# Substitutions in an antibody Fv modelled against a Nocardioides acyl-CoA dehydrogenase

Target, acyl-CoA dehydrogenase from Nocardioides (possibly a single domain): MTALPSPHLLDTLGTAVDARLGADHPDRAFTIKLCAEAIGFSWILSRRMPDGHVGRRARTSAALLLELAFPEMRAGVRHQLSVACEIIATGAHVPLTD

Starting Fv, numbered sequentially along each chain: VH: EVKLVESGGGLVAPGGSLKLSCAASGFTLKDYSMSWVRQTPEKRLEWVAYISNKGDETYYPDTVKGRFTISRDNAKNTLYLQMSSLKSEDTAIYYCIRRQNNDRYWGQGTTLTVSS VL: DVLMTQTPLSLPVSLGDQASISCRSSQTLDFSFGLTFLEWYLQKPGQSPKLLIYRASNRFSGVPDRFSGSGSGTDFTLKISRVEAEDLGVYYCFQSDKSPYTFGGGTKLEIK

Here is the predicted structure of the unmutated complex.
Amino acid sequence: MTALPSPHLLDTLGTAVDARLGADHPDRAFTIKLCAEAIGFSWILSRRMPDGHVGRRARTSAALLLELAFPEMRAGVRHQLSVACEIIATGAHVPLTD
Amino acid sequence: EVKLVESGGGLVAPGGSLKLSCAASGFTLKDYSMSWVRQTPEKRLEWVAYISNKGDETYYPDTVKGRFTISRDNAKNTLYLQMSSLKSEDTAIYYCIRRQNNDRYWGQGTTLTVSS
Amino acid sequence: DVLMTQTPLSLPVSLGDQASISCRSSQTLDFSFGLTFLEWYLQKPGQSPKLLIYRASNRFSGVPDRFSGSGSGTDFTLKISRVEAEDLGVYYCFQSDKSPYTFGGGTKLEIK
């Protein structure tokens, strides 16, 4: 996988997931993996489509993957995680809020 | 500074019950999920309970499921572990833990001994 | 459940030696998406465990660079390049990839 997230990105993503789920949540690891996949997919597509939509693609991909994998997760939590993926994919700071 | 202080441990007969407390200071408990981990006399570590920041999700391994209940009082900044139907294998030091990505804060522990 | 097996159980060393501790998981820790949720802790006498390494190879803040973690799949290693007195205690590996999360049995690092 040529677009593996950097250690800094993985730390940022882990912090965002932990703020919404907690580090010992049973779904923590798989949630981080799905979100990392969404970000990586958006980066791959952006090499083909340099249209400035990398953030929106990451959010859309994350929202789809989270809905499919975690339909029981609260919709607000899935949304917050998908927004975090958008911010991370664009290189912006992710706020640590509830 | 972040501090976690466990209390309520003691000696209990098999089949008995006990409630542990974990007082948090230096941070607002409501912003964090929390866990309990225990350490047996043989020095083995075992994760035994998780609770979400709002308290609406909890998880337990099968070894304690149905016997242990984790809860929180965010107004008192305090985490609890209610233990019932205690067995000798529940003898351990019990730690409350705040884990978040790269942060790990453990209390000092409180000791439960289950003995006849 | 994922069984975490540490070797050796006891590791006597002289100060300044290199030390190597092994942790083996009964199931592969998932590497999809390039992530391994494997941690190392040190518990010094009379203290609670402290995080050293997260995601198999990343040093926690303030951990000296003489500590390094490596490994993949089912085999993981913690190395200490030059053991110091403050490094003595019990080392645990911990997986947070598959619930229930599980610890290794511990490796006691002690003076010869």

All structures and binding effects below are computed predictions that experiments would have to confirm.

## The light-chain face and its heavy-chain neighbours

Step 1 makes light-chain Y54L/S99Y, a predicted impairment relative to the template (the best design so far, here the starting Fv). In the template, framework Tyr54 hydrogen-bonds to target Asp11, and Ser99 in CDR-L3 rests against target Pro26. Leucine cannot form that bond, and tyrosine may crowd the proline, but the variant's pose is too uncertain to tell. Neither substitution is kept.

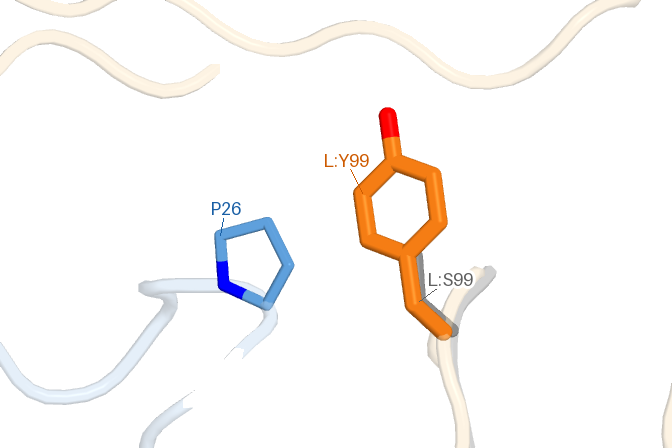
Light-chain S99Y beside target Pro26, with the old side chain gray, the new one orange and target residues blue. Here and below, any dashes link polar atoms that lie close in one sampled model; the discussion ignores those that don't recur across predictions.

In step 2, the modelled interaction between the target and the light-chain F33L/L35K/D97N variant suffers badly, and the template stands. Light-chain Leu35 lies against target Leu10, Ile32 and Lys33, a largely nonpolar patch where lysine would bring a charge near another positive charge. Asparagine cannot preserve the salt bridge from light-chain Asp97 to target Lys33. Both are plausible costs, although no reliable pose emerges.

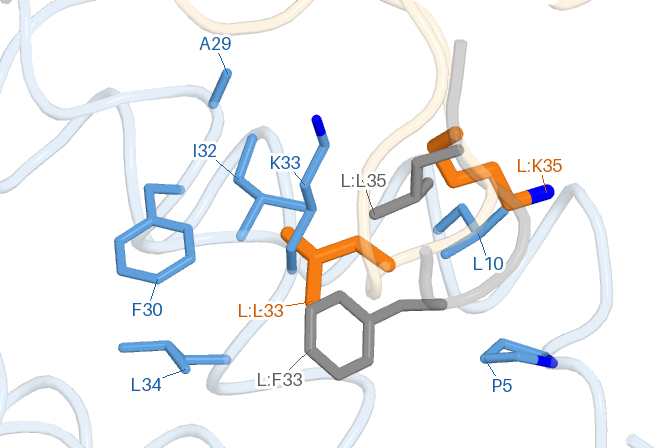
Light-chain F33L/L35K, laid onto the template's pose, near target Leu10, Ile32 and Lys33.

At step 3, the predicted affinity of the light-chain F33A/G34I/F37P/R55F variant is far lower than the template's, so it is dropped. It cannot be placed with confidence. The substitutions remove CDR-L1 rings that cover target Ala36 and Glu37 (from Phe33) and Ala29, Ile32 and Lys33 (from Phe37). The CDR-L2 salt bridge from Arg55 to target Asp11 also becomes impossible, and replacing a glycine while adding a proline may distort CDR-L1.

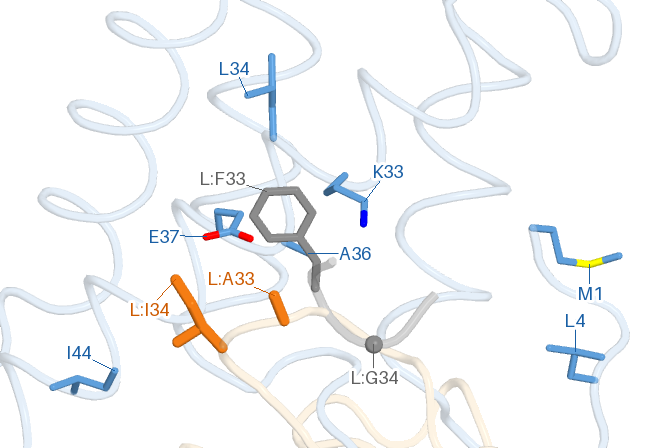
Light-chain F33A/G34I near target Leu4, Lys33, Ala36 and Glu37.

Given heavy-chain S33T/Q100F and light-chain R55H/D97Q in step 4, predicted binding drops sharply, and the template is retained. The original heavy-chain residues only graze the target, whereas light-chain Arg55 and Asp97 pair with target Asp11 and Lys33. Glutamine and a mostly neutral histidine are poor replacements for those charges, which may explain why the variant finds no settled position.

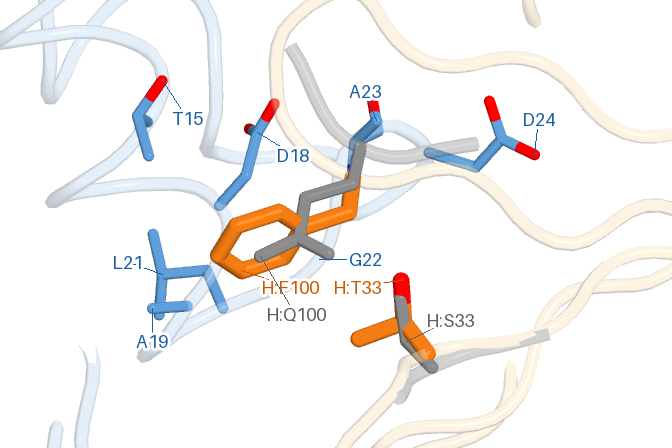
Heavy-chain S33T/Q100F, laid onto the template's pose, near target Thr15, Asp18, Gly22 and Ala23.

Step 5 combines heavy-chain S35K/S52N with light-chain F33I, a predicted improvement that becomes the template. In CDR-H1, Ser35 hydrogen-bonds to target Asp24, and the lysine replacing it packs against that residue and forms a salt bridge. Light-chain Ile33 keeps contact with target Glu37 but gives up Ala36, while heavy-chain position 52 has no steady contact before or after. The new charge pair may help, but it is not tested alone.

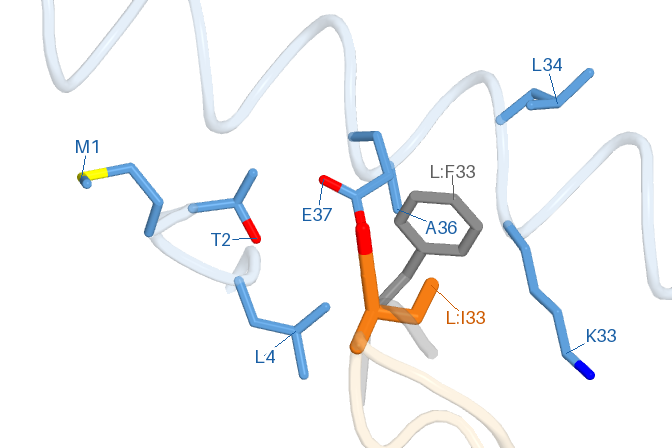
Light-chain F33I near target Lys33, Ala36 and Glu37.

## The target's Asp24 loop and flanking helices

In step 6, the computed interaction with the heavy-chain K35S and light-chain D97L/Y101P variant suffers severely, and the variant is discarded. The substitutions remove salt bridges to target Asp24 and Lys33. Proline also replaces the CDR-L3 tyrosine that packs against target Asp24 and hydrogen-bonds to the His25 backbone. With no dependable pose, the damage cannot be divided among them.

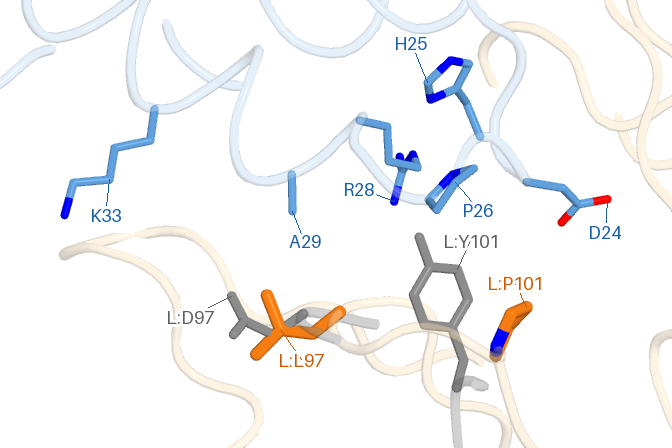
Light-chain D97L/Y101P near target Asp24, His25, Pro26 and Lys33.

At step 7, the variant with heavy-chain Y50E and light-chain Y54K has a far lower expected affinity than the template, which stays. Heavy-chain Tyr50 in CDR-H2 lies against target Asp24 and bonds to the Ala23 backbone, so glutamate would trade a ring for a likely repulsive charge. Light-chain Lys54 could in principle pair with target Asp11, which the tyrosine hydrogen-bonds, but the pose is unresolved.

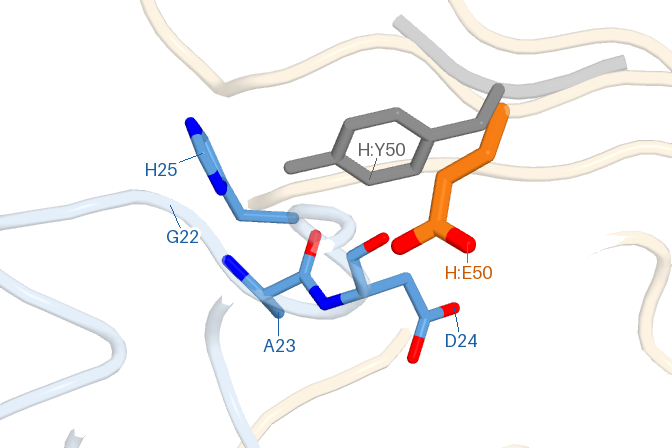
Heavy-chain Y50E, laid onto the template's pose, near target Ala23, Asp24 and His25.

With light-chain F37D/S99M in step 8, modelled binding drops steeply, and neither substitution is carried forward. Light-chain Phe37 covers target Ala29, Ile32 and Lys33, a surface that probably suits a ring better than a short, charged aspartate. Methionine adds bulk where the serine meets target Pro26. Both explanations are inferences, since the variant has no trustworthy placement.

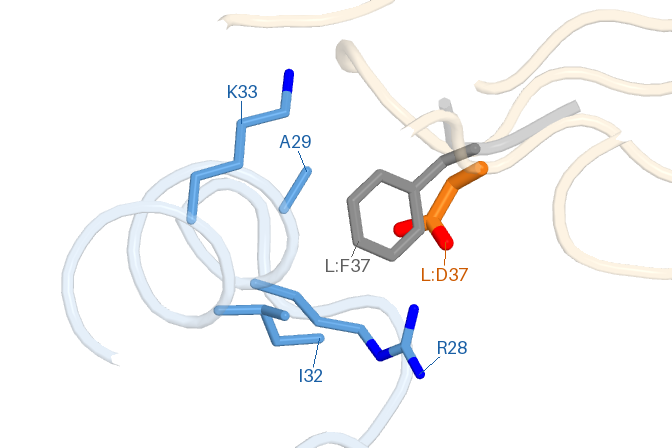
Light-chain F37D, laid onto the template's pose, near target Ala29, Ile32 and Lys33.

Step 9 introduces light-chain I33V/F37M/Y54D, a large predicted impairment that leaves the template in place. Valine shortens the side chain touching target Glu37, and methionine replaces the flat ring over target Ala29, Ile32 and Lys33. Aspartate puts a like charge where the tyrosine meets target Asp11. Poorer packing and repulsion may both contribute, though the new contacts cannot be assigned.

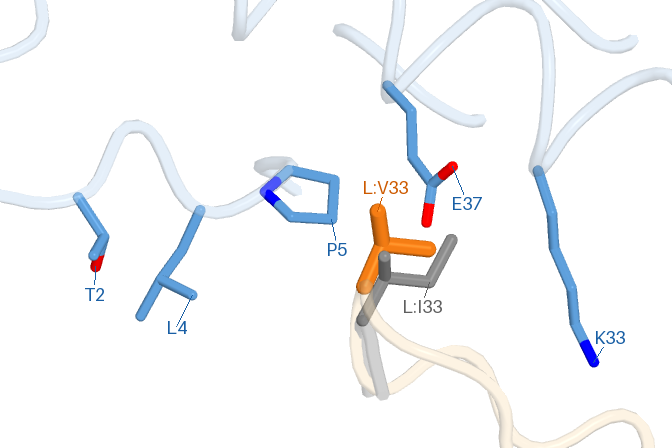
Light-chain I33V near target Pro5, Lys33 and Glu37.

## CDR-L1, CDR-H3 and the helices they face

In step 10, the predicted interaction with the light-chain S32F/L35V/Y101F variant benefits, making it the template. Light-chain Ser32 only brushes target Glu37, but phenylalanine spreads across target Phe30, Lys33, Leu34 and Glu37. Light-chain Val35 trades target Ile32 for Pro5, keeps Leu10 and Lys33, and adds a backbone hydrogen bond to the latter. Light-chain Phe31 gains a similar bond, and heavy-chain Glu57 pairs with target Arg74.

The broader nonpolar coverage plausibly outweighs the losses: light-chain Phe101 lacks the hydroxyl that bonded to the target His25 backbone, and light-chain Tyr54 leaves target Asp11.

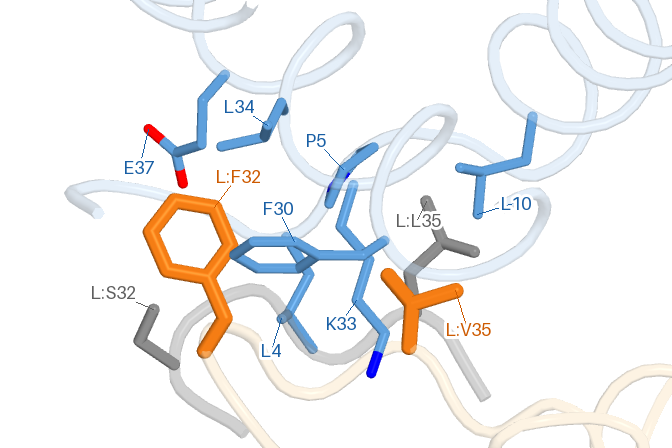
Light-chain S32F/L35V near target Pro5, Leu10, Phe30, Lys33, Leu34 and Glu37.

At step 11, the variant with heavy-chain N101K and light-chain T36I/F60L/S96D has a higher computed affinity than the template and replaces it. The substituted residues' own contacts do not explain this. Heavy-chain Asn101 hydrogen-bonds to target Asp11, Thr15, Asp18 and Arg28, whereas the lysine only skims Asp18. Light-chain Asp96 sits near the like charge of target Asp24, and light-chain positions 36 and 60 stay out of steady contact.

The gain may be indirect. Heavy-chain Arg104 now forms a salt bridge with target Asp24, heavy-chain Tyr50 reaches target Pro26, and light-chain Leu29 makes a backbone hydrogen bond to target Lys33, although heavy-chain Glu57 loses target Arg74.

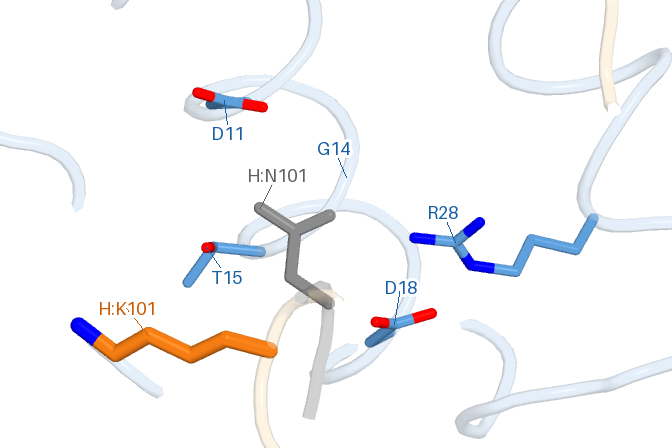
Heavy-chain N101K near target Asp11, Thr15, Asp18 and Arg28.

Given heavy-chain S33G and light-chain F32L/F101Y in step 12, predicted binding drops, and the template holds. Light-chain Leu32 still meets target Phe30, Lys33 and Leu34 but no longer Glu37, and glycine gives up most of the serine's contact with target Ala23. Light-chain Tyr101 gains hydrogen bonds to the target backbone at His25 and Pro26, which apparently do not make up for the reduced packing.

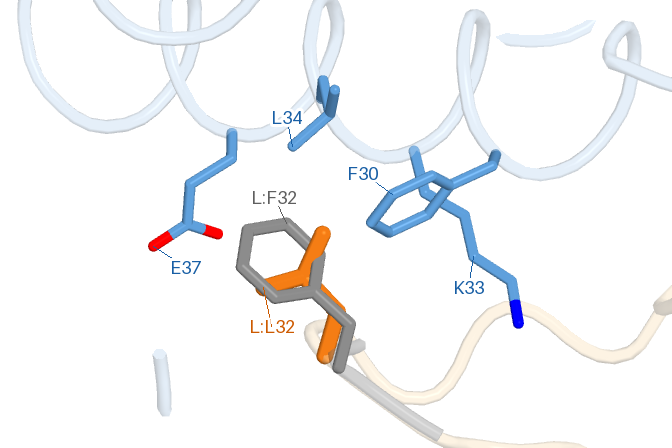
Light-chain F32L near target Phe30, Lys33, Leu34 and Glu37.

## CDR-H2 and the contacts around target Asp24 and Pro26

Step 13 joins heavy-chain Y50F to light-chain R55P/F101M, a large predicted impairment that is not adopted. Proline loses all of the arginine's contacts: the salt bridge to target Asp11, packing against Leu10 and a hydrogen bond to the Pro7 backbone. Heavy-chain Phe50 and light-chain Met101 both leave target Pro26. Heavy-chain Arg99 and Arg104 also lose salt bridges to target Asp18 and Asp24, respectively, suggesting that the disturbance spreads into CDR-H3.

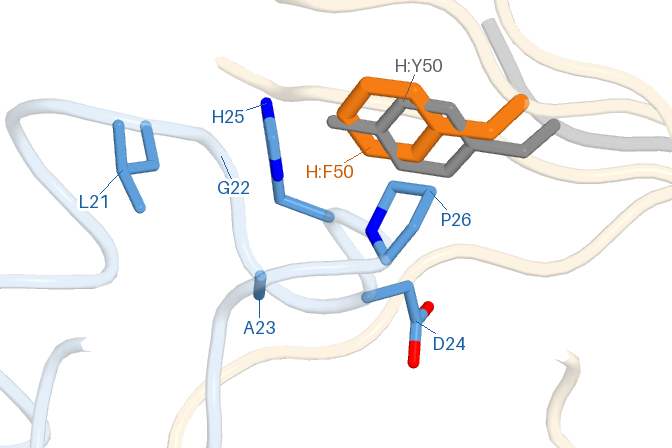
Heavy-chain Y50F near target Gly22, Asp24, His25 and Pro26.

In step 14, the modelled interaction with the heavy-chain Y50S and light-chain G34P/V35T/F101E variant suffers greatly, so the template remains. Serine and glutamate replace rings that enclose target Pro26, and the glutamate adds negative charge near target Asp24. Threonine brings a hydroxyl to the valine's site against target Pro5 and Leu10, while proline restricts CDR-L1. Any of these could account for the lack of a well-defined pose.

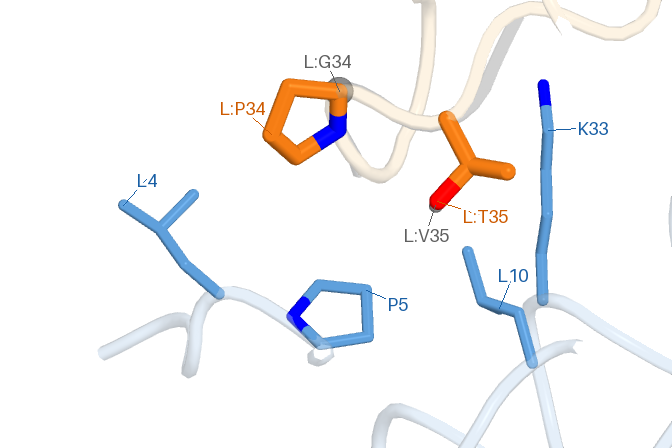
Light-chain G34P/V35T near target Leu4, Pro5, Leu10 and Lys33.

At step 15, the variant with heavy-chain K35S and light-chain S99A has a higher predicted affinity than the template and takes its place. Alanine packs against target Pro26, which light-chain Ser99 now only grazes, and light-chain Phe101 regains target Asp24. The restored heavy-chain serine gives up the lysine's salt bridge to Asp24, perhaps cheaply because heavy-chain Arg99 and Arg104 already pair with it. This also shows that K35S, part of step 6, is not harmful in every setting.

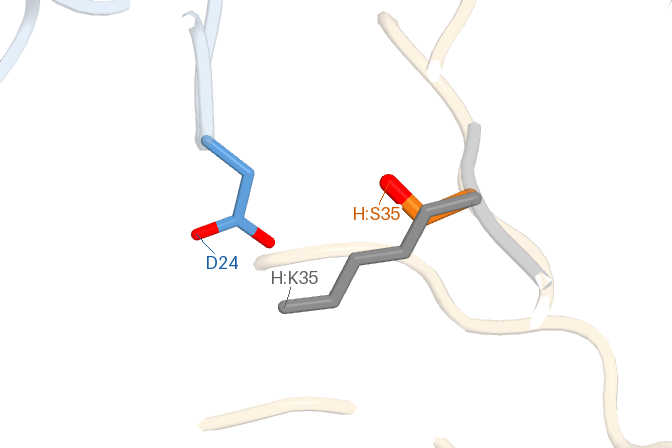
Heavy-chain K35S beside target Asp24.

With heavy-chain Y50V and light-chain D97L/A99F in step 16, computed binding drops sharply, and the variant is set aside. Valine is probably too short to span target Asp24, His25 and Pro26 as the tyrosine does, and phenylalanine may be too large for the alanine's place beside Pro26. Leucine removes the salt bridge to target Lys33. No credible pose is available to separate these effects.

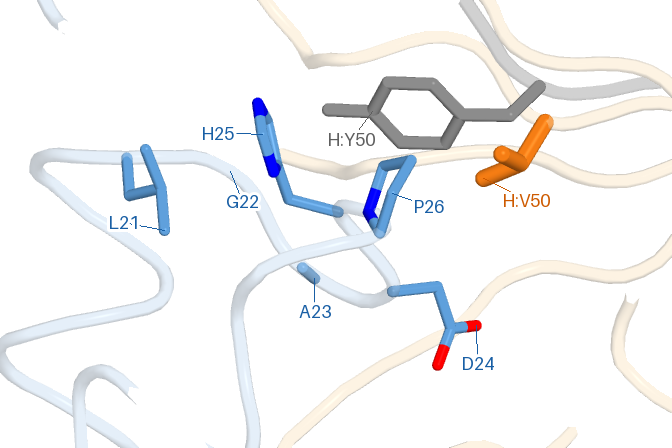
Heavy-chain Y50V, laid onto the template's pose, near target Asp24, His25 and Pro26.

## CDR-H3 and the target's acidic residues

Step 17 pairs heavy-chain R104T with light-chain I33F/G34Y, a large predicted impairment, and the template is unchanged. The new rings do find contacts: light-chain Phe33 against target Phe30, Lys33, Leu34 and Glu37, and light-chain Tyr34 against target Leu4 and Pro5. Threonine, however, loses the arginine's salt bridge to target Asp24, and heavy-chain Arg99 loses target Asp18, Ala23 and Arg28. The extra packing seemingly cannot offset the weakened charge network.

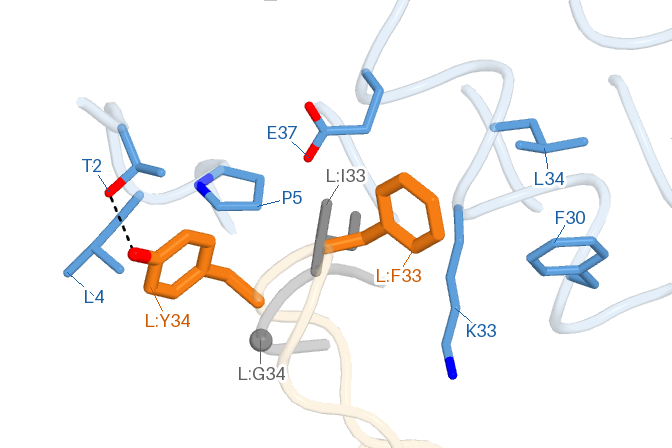
Light-chain I33F/G34Y near target Leu4, Pro5, Phe30, Lys33, Leu34 and Glu37.

In step 18, the predicted interaction with the heavy-chain E57P/R99K and light-chain R55F variant suffers heavily, and it is not kept. Heavy-chain Arg99 bridges target Asp18 and Asp24, but lysine, lacking the broad guanidinium group, holds only Asp24. Phenylalanine keeps target Leu10 without the salt bridge to Asp11, and proline loses the glutamate's hydrogen bond to target His25. Heavy-chain Asp56 and Arg104 also lose their salt bridges, so reduced charge pairing is a likely cause.

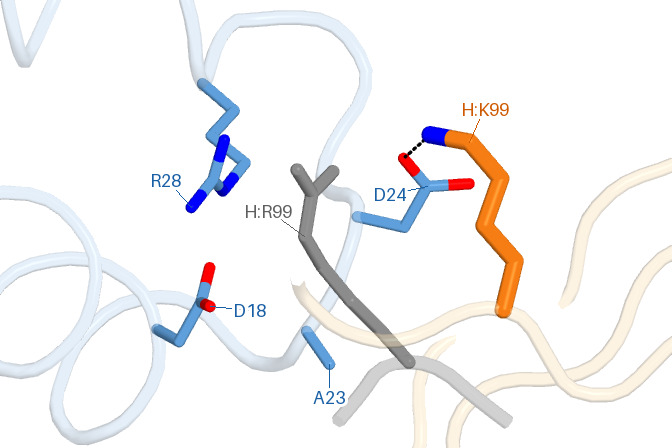
Heavy-chain R99K near target Asp18, Ala23, Asp24 and Arg28.

## The resulting interface

The best design is the step 15 template, with a confidently modelled interface and far better predicted binding than the starting Fv. It carries heavy-chain S52N/N101K and light-chain S32F/F33I/L35V/T36I/F60L/S96D/S99A/Y101F.

Final Fv: VH: EVKLVESGGGLVAPGGSLKLSCAASGFTLKDYSMSWVRQTPEKRLEWVAYINNKGDETYYPDTVKGRFTISRDNAKNTLYLQMSSLKSEDTAIYYCIRRQKNDRYWGQGTTLTVSS VL: DVLMTQTPLSLPVSLGDQASISCRSSQTLDFFIGVIFLEWYLQKPGQSPKLLIYRASNRLSGVPDRFSGSGSGTDFTLKISRVEAEDLGVYYCFQDDKAPFTFGGGTKLEIK

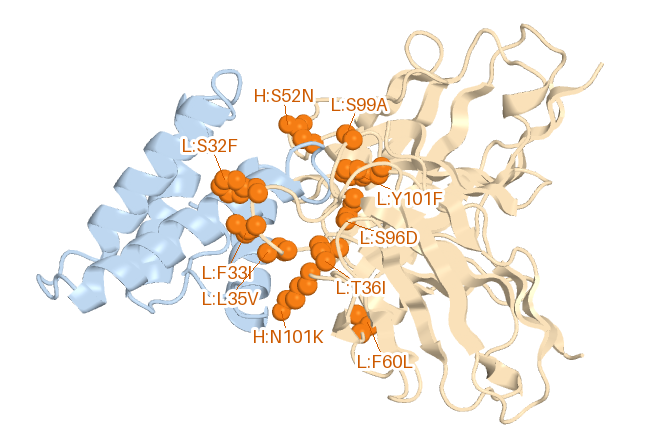
The whole final complex, with the target pale blue, the binder pale orange and side chains that differ from the start as orange spheres.

Because every step changes several residues, preferences at single positions remain inferences. The predictions favor arginines facing the target's acidic residues: heavy-chain Arg99 and Arg104 at Asp18 and Asp24, and light-chain Arg55 at Asp11. Acidic side chains answer its basic ones, with light-chain Asp97 at target Lys33 and heavy-chain Asp56 at target Arg74.

Around target Lys33, they favor a nonpolar CDR-L1, with rings at light-chain positions 32 and 37 and branched aliphatic residues at 33 and 35. Around the target's Asp24 to Pro26 loop, they favor heavy-chain Tyr50, a hydrogen-bonding partner for His25 such as heavy-chain Glu57, a ring at light-chain position 101 and a small residue at light-chain position 99.

The changes to avoid, on these predictions, are replacing those arginines or light-chain Asp97, putting charges or prolines at the nonpolar packing sites, shrinking heavy-chain Tyr50, and adding bulk at light-chain position 99.